The target was a DUF1127 domain-containing protein from Aliiroseovarius sp.

Target sequence: MAYAISATHGLAHVIADALNTAIDTVATAVKNRIDYNKMVRELEALGPRELDDIGIAPWQIHEIAQESVYGR

Starting minibinder sequence: SPSSIITAAITNSIITNLRANLRRERRERRRRRRRLRARLPERSRALREILDRLDRDDDDDDDDDEIIEIFASIAEIIATRVIASLA

Co-folded model of the target and the binder:
């Protein structure tokens, strides 16, 4: 019984570590992409006049969104 | 049963860690938006308003529960299949 419980905890730990790593990576990528899409949608909702007033060209929308989400 | 115990431990670990990760990511996104907002001149009022709106959207933890449920279910399925393949 003691060996089975110890082996069970080790197996669970190994599987949990692998899944946590993969899930953290995928969840982060998904949330970042969702936030990026939200920012693009908000900027695209601005009319050409509003974009011009704040000094953003339409082709810069994705650059601003990328900086907002990824910091680069 | 040993496989049931393993699956429960894995699922609980996934739920706990994913919740913490989603909160950490939310804080990081808010911090990045605040830095961008602080560097904008007054003429960028529309962009500041957009950044503030995104911050308000991020404060809602309800989406976290849905995401956690999905990944916990996937993790449970994967753990069950991996454990079965070792049998």
């Amino acid at each position: 019984m003691a060996y089975a419980i110890s082996a069970t905890h080790g197996l669970a730990h190994v599987i949990a570590d692998a899944l946590n790593t993969a899930i953290d990576t995928v969840a982060t990528a998904v949330k970042n992409r969702i936030d990026y899409n939200k920012m693009v949608r908000e900027l695209e909702a601005l009319g050409p006049r509003e974009l011009d007033d704040i000094g953003i060209a339409p082709w810069q929308i994705h650059e601003i969104a990328q900086e907002s989400v990824y910091g680069r | 049963s040993p496989s049931s115990i393993i699956t429960a431990a894995i699922t609980n670990s996934i739920i706990t860690n994913l919740r913490a990760n989603l909160r950490r990511e939310r804080r990081e996104r808010r911090r990045r938006r605040r830095r961008l907002r602080a560097r904008l001149p007054e003429r960028s009022r529309a962009l500041r308003e957009i950044l503030d709106r995104l911050d308000r959207d991020d404060d809602d933890d309800d989406d976290d529960d849905e995401i956690i449920e999905i990944f916990a279910s996937i993790a449970e399925i994967i753990a069950t299949r991996v454990i079965a393949s070792l049998a």

Every structure here, and every gain, loss or neutral effect, was computed rather than measured.

## Design 1: S44I/I50S

We began with two replacements. The binder's loop residue S44 only brushed target I54, while I50, in helix 2, lay against target E42 and L46. Had the binder taken on S44I/I50S, the predicted result would have been a large loss of binding. No reliable complex emerged. Removing hydrophobic cover from target L46 may have hurt, but the two replacements could not be separated. The starting sequence remained our template, the best design so far.

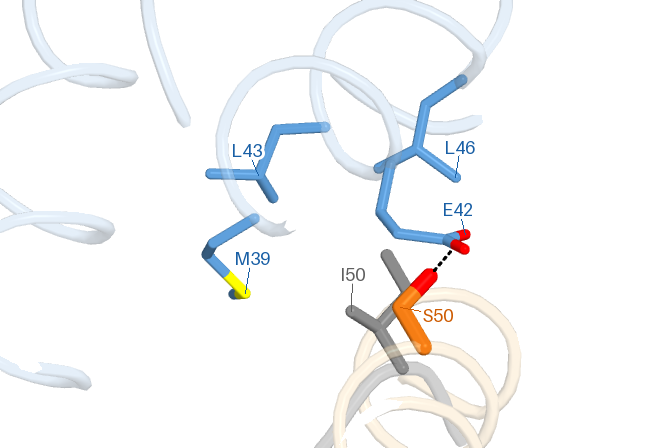
I50S beside target M39, E42, L43 and L46, with the old side chain gray, the new one orange and target residues blue. In every panel, a dashed line is a polar contact in that particular model; the text counts only contacts that most of the models share.

## Design 2: I14N/R53S

In the binder's helix 1, I14 touched target L19, N20 and I23; in helix 2, R53 formed a salt bridge with target E42. I14N/R53S appeared to impair predicted binding severely, and the binder could not be placed with confidence. A polar amide in a largely hydrophobic patch, the loss of a charge pair, or both could have been responsible.

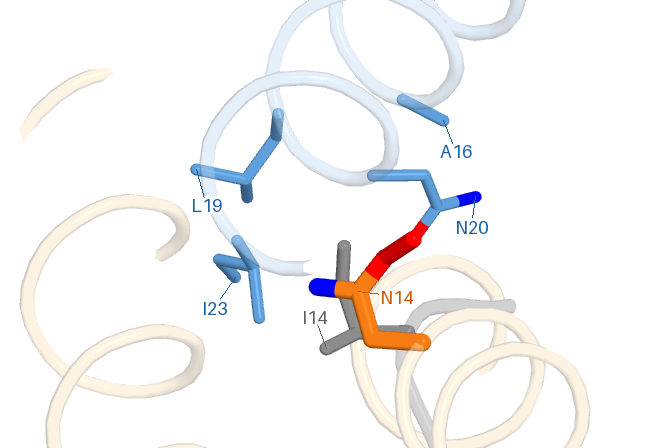
I14N with target A16, L19, N20 and I23.

## Design 3: A75Y

Over in helix 3, the binder's A75 just grazed target L19 and I23. For A75Y, predicted binding was lower. There was no trustworthy arrangement to inspect, but a tyrosine ring may have been too bulky for the space alanine occupied.

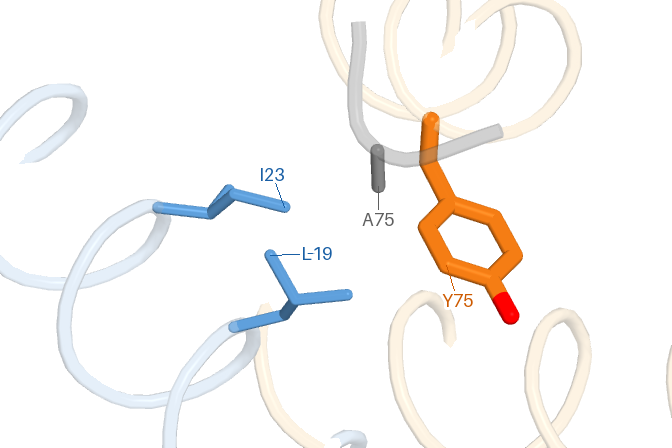
A75Y with target L19 and I23.

## Design 4: I14V

This replacement shortened binder I14, which rested against target L19, N20 and I23, by one carbon. Once the binder took on I14V, the result was an improvement in predicted binding. Of those partners, valine kept only I23, so the contacts did not explain the gain. Perhaps a smaller but still hydrophobic side chain let the helices settle together more comfortably. This design became the template.

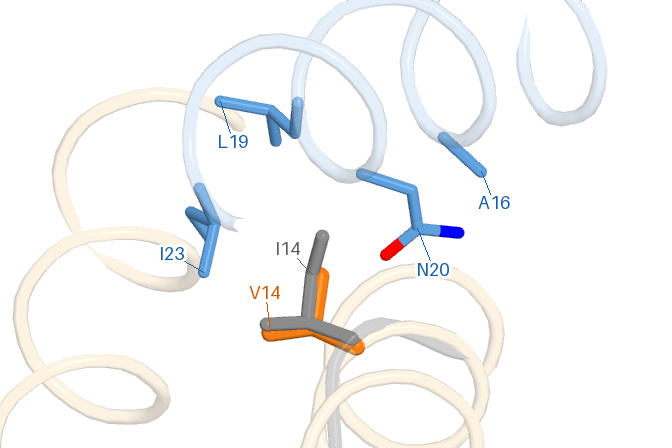
I14V with target A16, L19, N20 and I23.

## Design 5: S44F

In the new template, the binder's loop residue S44 leaned on target I54. S44F appeared to have little effect on predicted binding. Phenylalanine met the same I54, while binder I50 picked up target M39 and binder I67 reached target K31. The ring apparently offered no net advantage, and serine stayed.

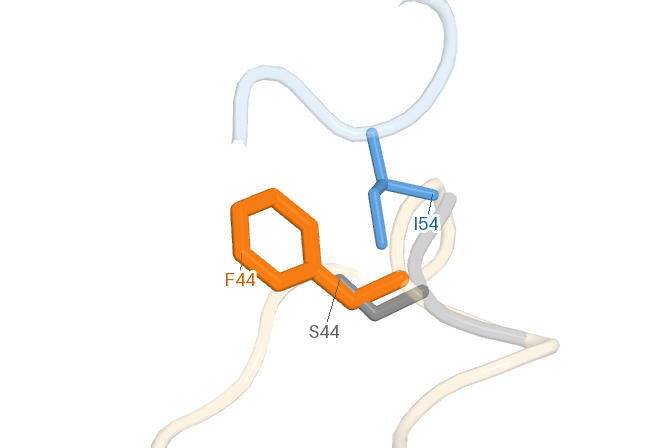
S44F with target I54.

## Design 6: S13G/I50V

The binder's S13, in helix 1, hydrogen-bonded to target N20, and its I50 covered target E42 and L46. For S13G/I50V, computed binding was lower. Glycine lost the hydrogen bond, and valine touched target M39 and E42 but no longer L46. Among other shifts, binder I10 left target A12. The missing bond, glycine's poor helix propensity or the uncovered leucine could each have contributed. Neither replacement was kept.

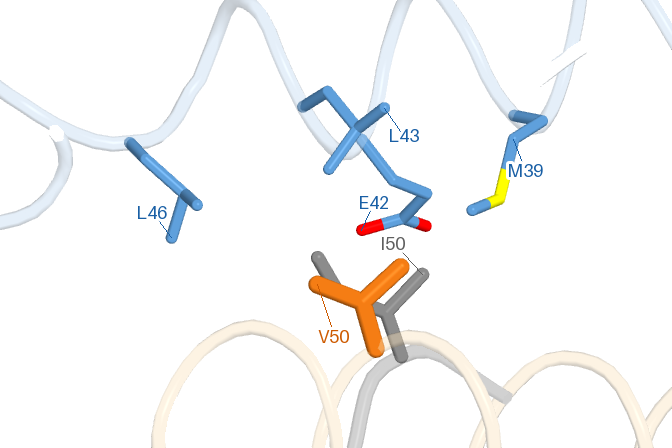
I50V with target M39, E42, L43 and L46.

## Design 7: R32N

Further along helix 1, binder R32 lay across target S68, V69 and Y70 and hydrogen-bonded to the V69 backbone. When the binder took on R32N, the result was better predicted binding. Asparagine preserved that backbone bond and touched target G71. Nearby, binder R29 gained a contact with target V69 and a hydrogen bond to the target's own N32, while binder N21 bonded to target T28. The shorter side chain may have made room for R29. The template now carried I14V/R32N.

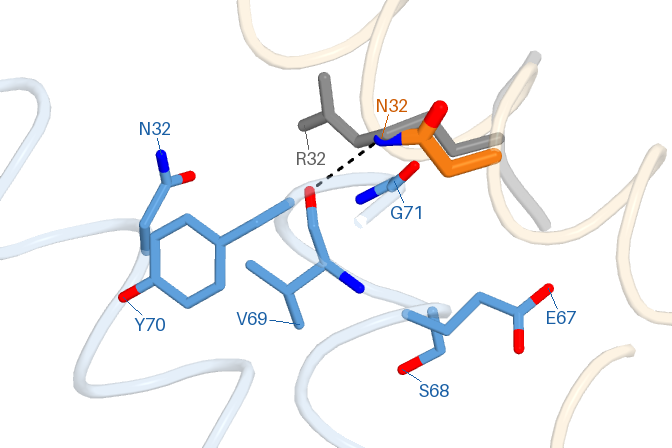
Binder R32N with target N32, E67, S68, V69, Y70 and G71.

## Design 8: R39H/R53Y

Both of these binder arginines made salt bridges, R39 from helix 1 to target E67 and R53 from helix 2 to target E42. R39H/R53Y appeared to leave modelled binding about the same. Histidine found no lasting partner, tyrosine rested against E42, and binder D57 formed a salt bridge with target K38. Either the new contacts compensated, or the original bridges were worth little, as is common near solvent. The template was unchanged.

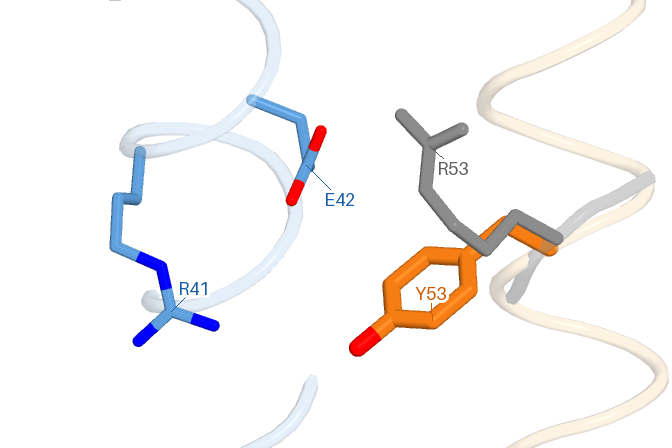
R53Y with target R41 and E42.

## Design 9: L36A

The binder's L36, late in helix 1, sat against target E67 and S68. For L36A, predicted binding was weaker. Alanine reached only S68, which suggested that leucine's bulk buried useful surface. Even polar target residues offer carbon atoms for a hydrophobic side chain to cover.

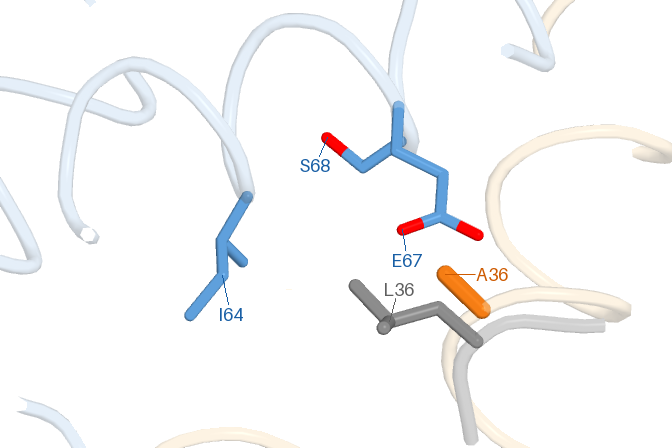
L36A with target I64, E67 and S68.

## Design 10: I83L

Near the end of helix 3, binder I83 made only glancing contact with target I15. Had the binder adopted I83L, we would have expected essentially no change in binding. Leucine was just as peripheral, so the branching of this side chain probably mattered little. Isoleucine remained.

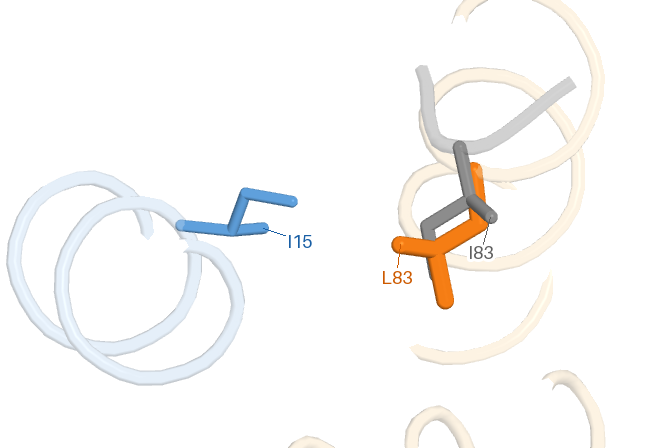
I83L with target I15.

## Design 11: V14P

Back in helix 1, the template's V14 touched target I23. V14P appeared to impair binding in the prediction. Proline held no consistent contact with the target. Binder I6 also lost target T8, and binder I10 lost target A12 and I15, although new contacts formed further along the helix. Proline lacks the backbone hydrogen that a helix relies on, so it probably distorted this stretch. Valine was retained.

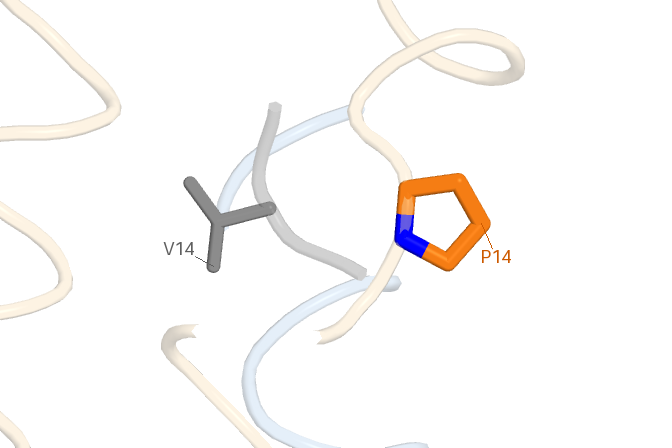
V14P, with the old binder laid onto the new pose and no target residue near enough to draw.

## Design 12: F71P

The ring of binder F71, in helix 3, spanned target I23, V26 and A27. For F71P, predicted binding was much lower. Proline kept only I23. Binder L18 also came away from target I23, and the hydrogen bond to target D24 passed from binder N17 to N21. The likely cost combined lost hydrophobic cover with a disturbed helix.

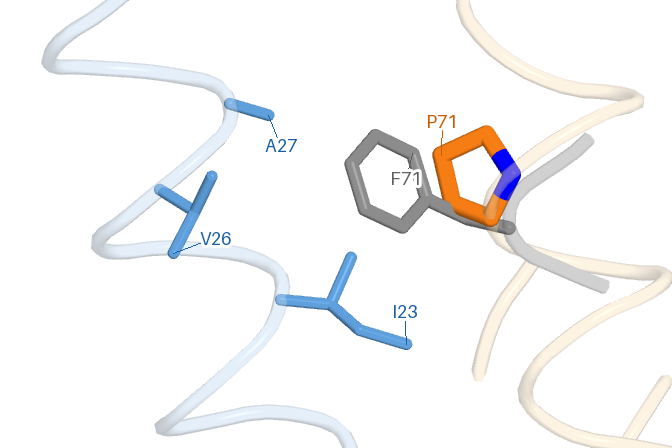
F71P with target I23, V26 and A27.

## Design 13: L18M

Binder L18 approached that same target I23 from helix 1. Had the binder taken on L18M, the result would have been a loss of predicted binding. Methionine still met I23, so the contacts gave no explanation. Possibly the branched leucine fitted more snugly than a flexible, straight chain.

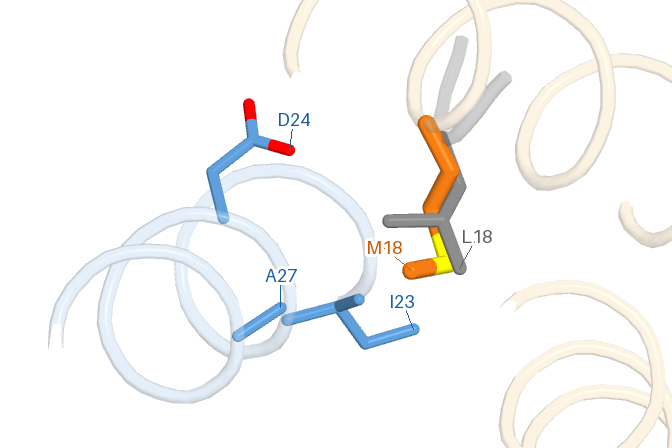
L18M with target I23, D24 and A27.

## Design 14: N32R/F71I

In the template, binder N32 bonded to the backbone of target V69 and touched G71, while binder F71 covered target I23, V26 and A27. N32R/F71I appeared to weaken computed binding. Arginine kept the backbone bond and lay against target V69 and Y70, but the contacts that binder R29 and N21 had gained in design 7 disappeared. Isoleucine reached only target I23. Undoing R32N plausibly accounted for some of the loss, leaving the share of F71I uncertain. Neither was carried forward.

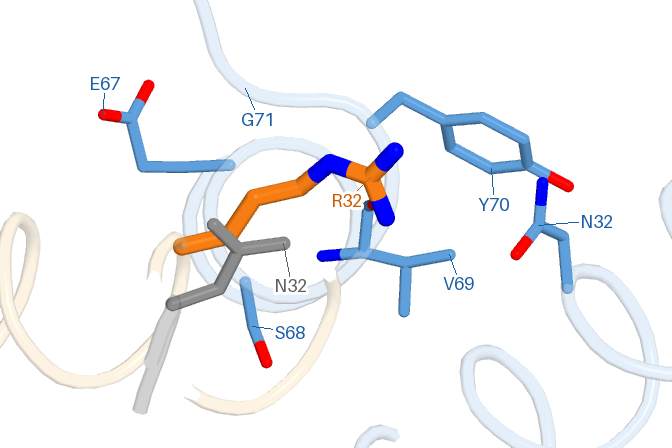
Binder N32R with target N32, E67, S68, V69, Y70 and G71.

## Design 15: I6V

Early in helix 1, binder I6 contacted target T8 and A12. For I6V, predicted binding was roughly steady. Valine retained both partners and added target L11. This edge of the interface seemed to accept either branched side chain, and the template kept isoleucine.

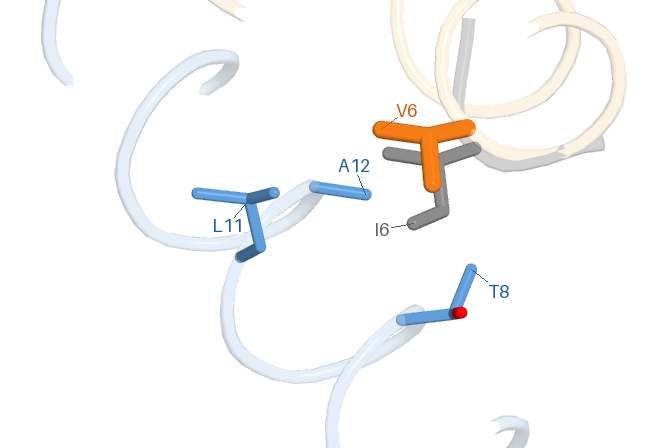
I6V with target T8, L11 and A12.

## Design 16: L54H/D57Y

In helix 2, binder L54 rested on target K38 and M39, while binder D57 only skimmed K38. When the binder took on L54H/D57Y, the result was improved predicted binding. Histidine kept leucine's partners and added hydrogen bonds to target D35 and E42. Tyrosine lay along K38 and also bonded to E42. Elsewhere, binder I50 gained target L43, binder L51 lost target M39, and binder R29 no longer sat close to the like-charged target K31. Rings with polar atoms probably suited this mix of charges and hydrocarbon surface, though neither replacement could be credited alone. Both entered the template.

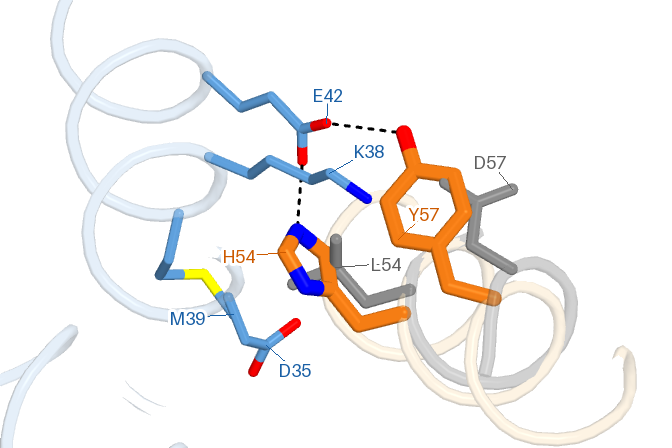
L54H/D57Y with target D35, K38, M39 and E42.

## What the predictions favored

The best design overall carried I14V/R32N/L54H/D57Y. Its predicted binding was far better than that of the starting sequence, and its interface was modelled with confidence.

Final sequence: SPSSIITAAITNSVITNLRANLRRERRERRRNRRRLRARLPERSRALREILDRHDRYDDDDDDDDEIIEIFASIAEIIATRVIASLA

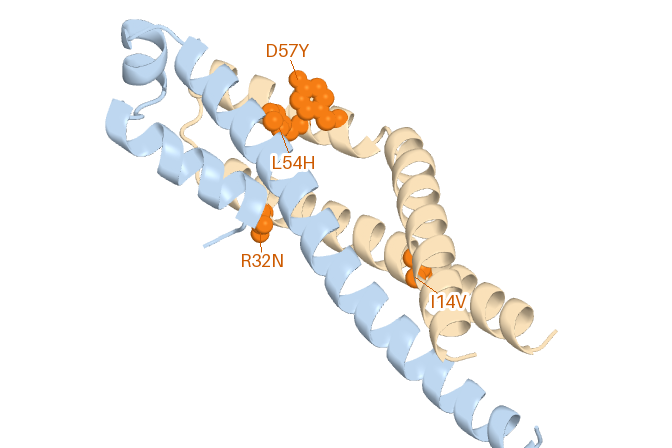
The whole final complex, with the target pale blue, the binder pale orange and side chains that differ from the start as orange spheres.

Along the target's hydrophobic stripe, from L11 to A27, the predictions favored nonpolar side chains of well-matched shape. On the binder, that meant valine over isoleucine at 14, leucine over methionine at 18, and phenylalanine retained at 71, all gathered around target I23, with a small alanine at 75. Binder I6, I10, I78, V82 and L86 extended this cover, and positions 6 and 83 tolerated conservative replacements.

On the more polar surface, the predictions favored a compact hydrogen-bonding asparagine at binder position 32, facing the target's V69 backbone, and leucine's bulk at 36. They also favored the binder's H54 and Y57 together against target D35, K38 and E42. Binder I50 seemed worth keeping hydrophobic and full-sized, although it was never changed alone. The salt bridges from binder R39 and R53 looked replaceable, and a ring at 44 added nothing clear.

The choices to avoid, according to these predictions, were proline in the contacting helices, a bulky ring at binder position 75 and trimming L36 to alanine. Less certainly, because they came in paired replacements, the same went for glycine at 13 and small polar side chains at 14 or 50.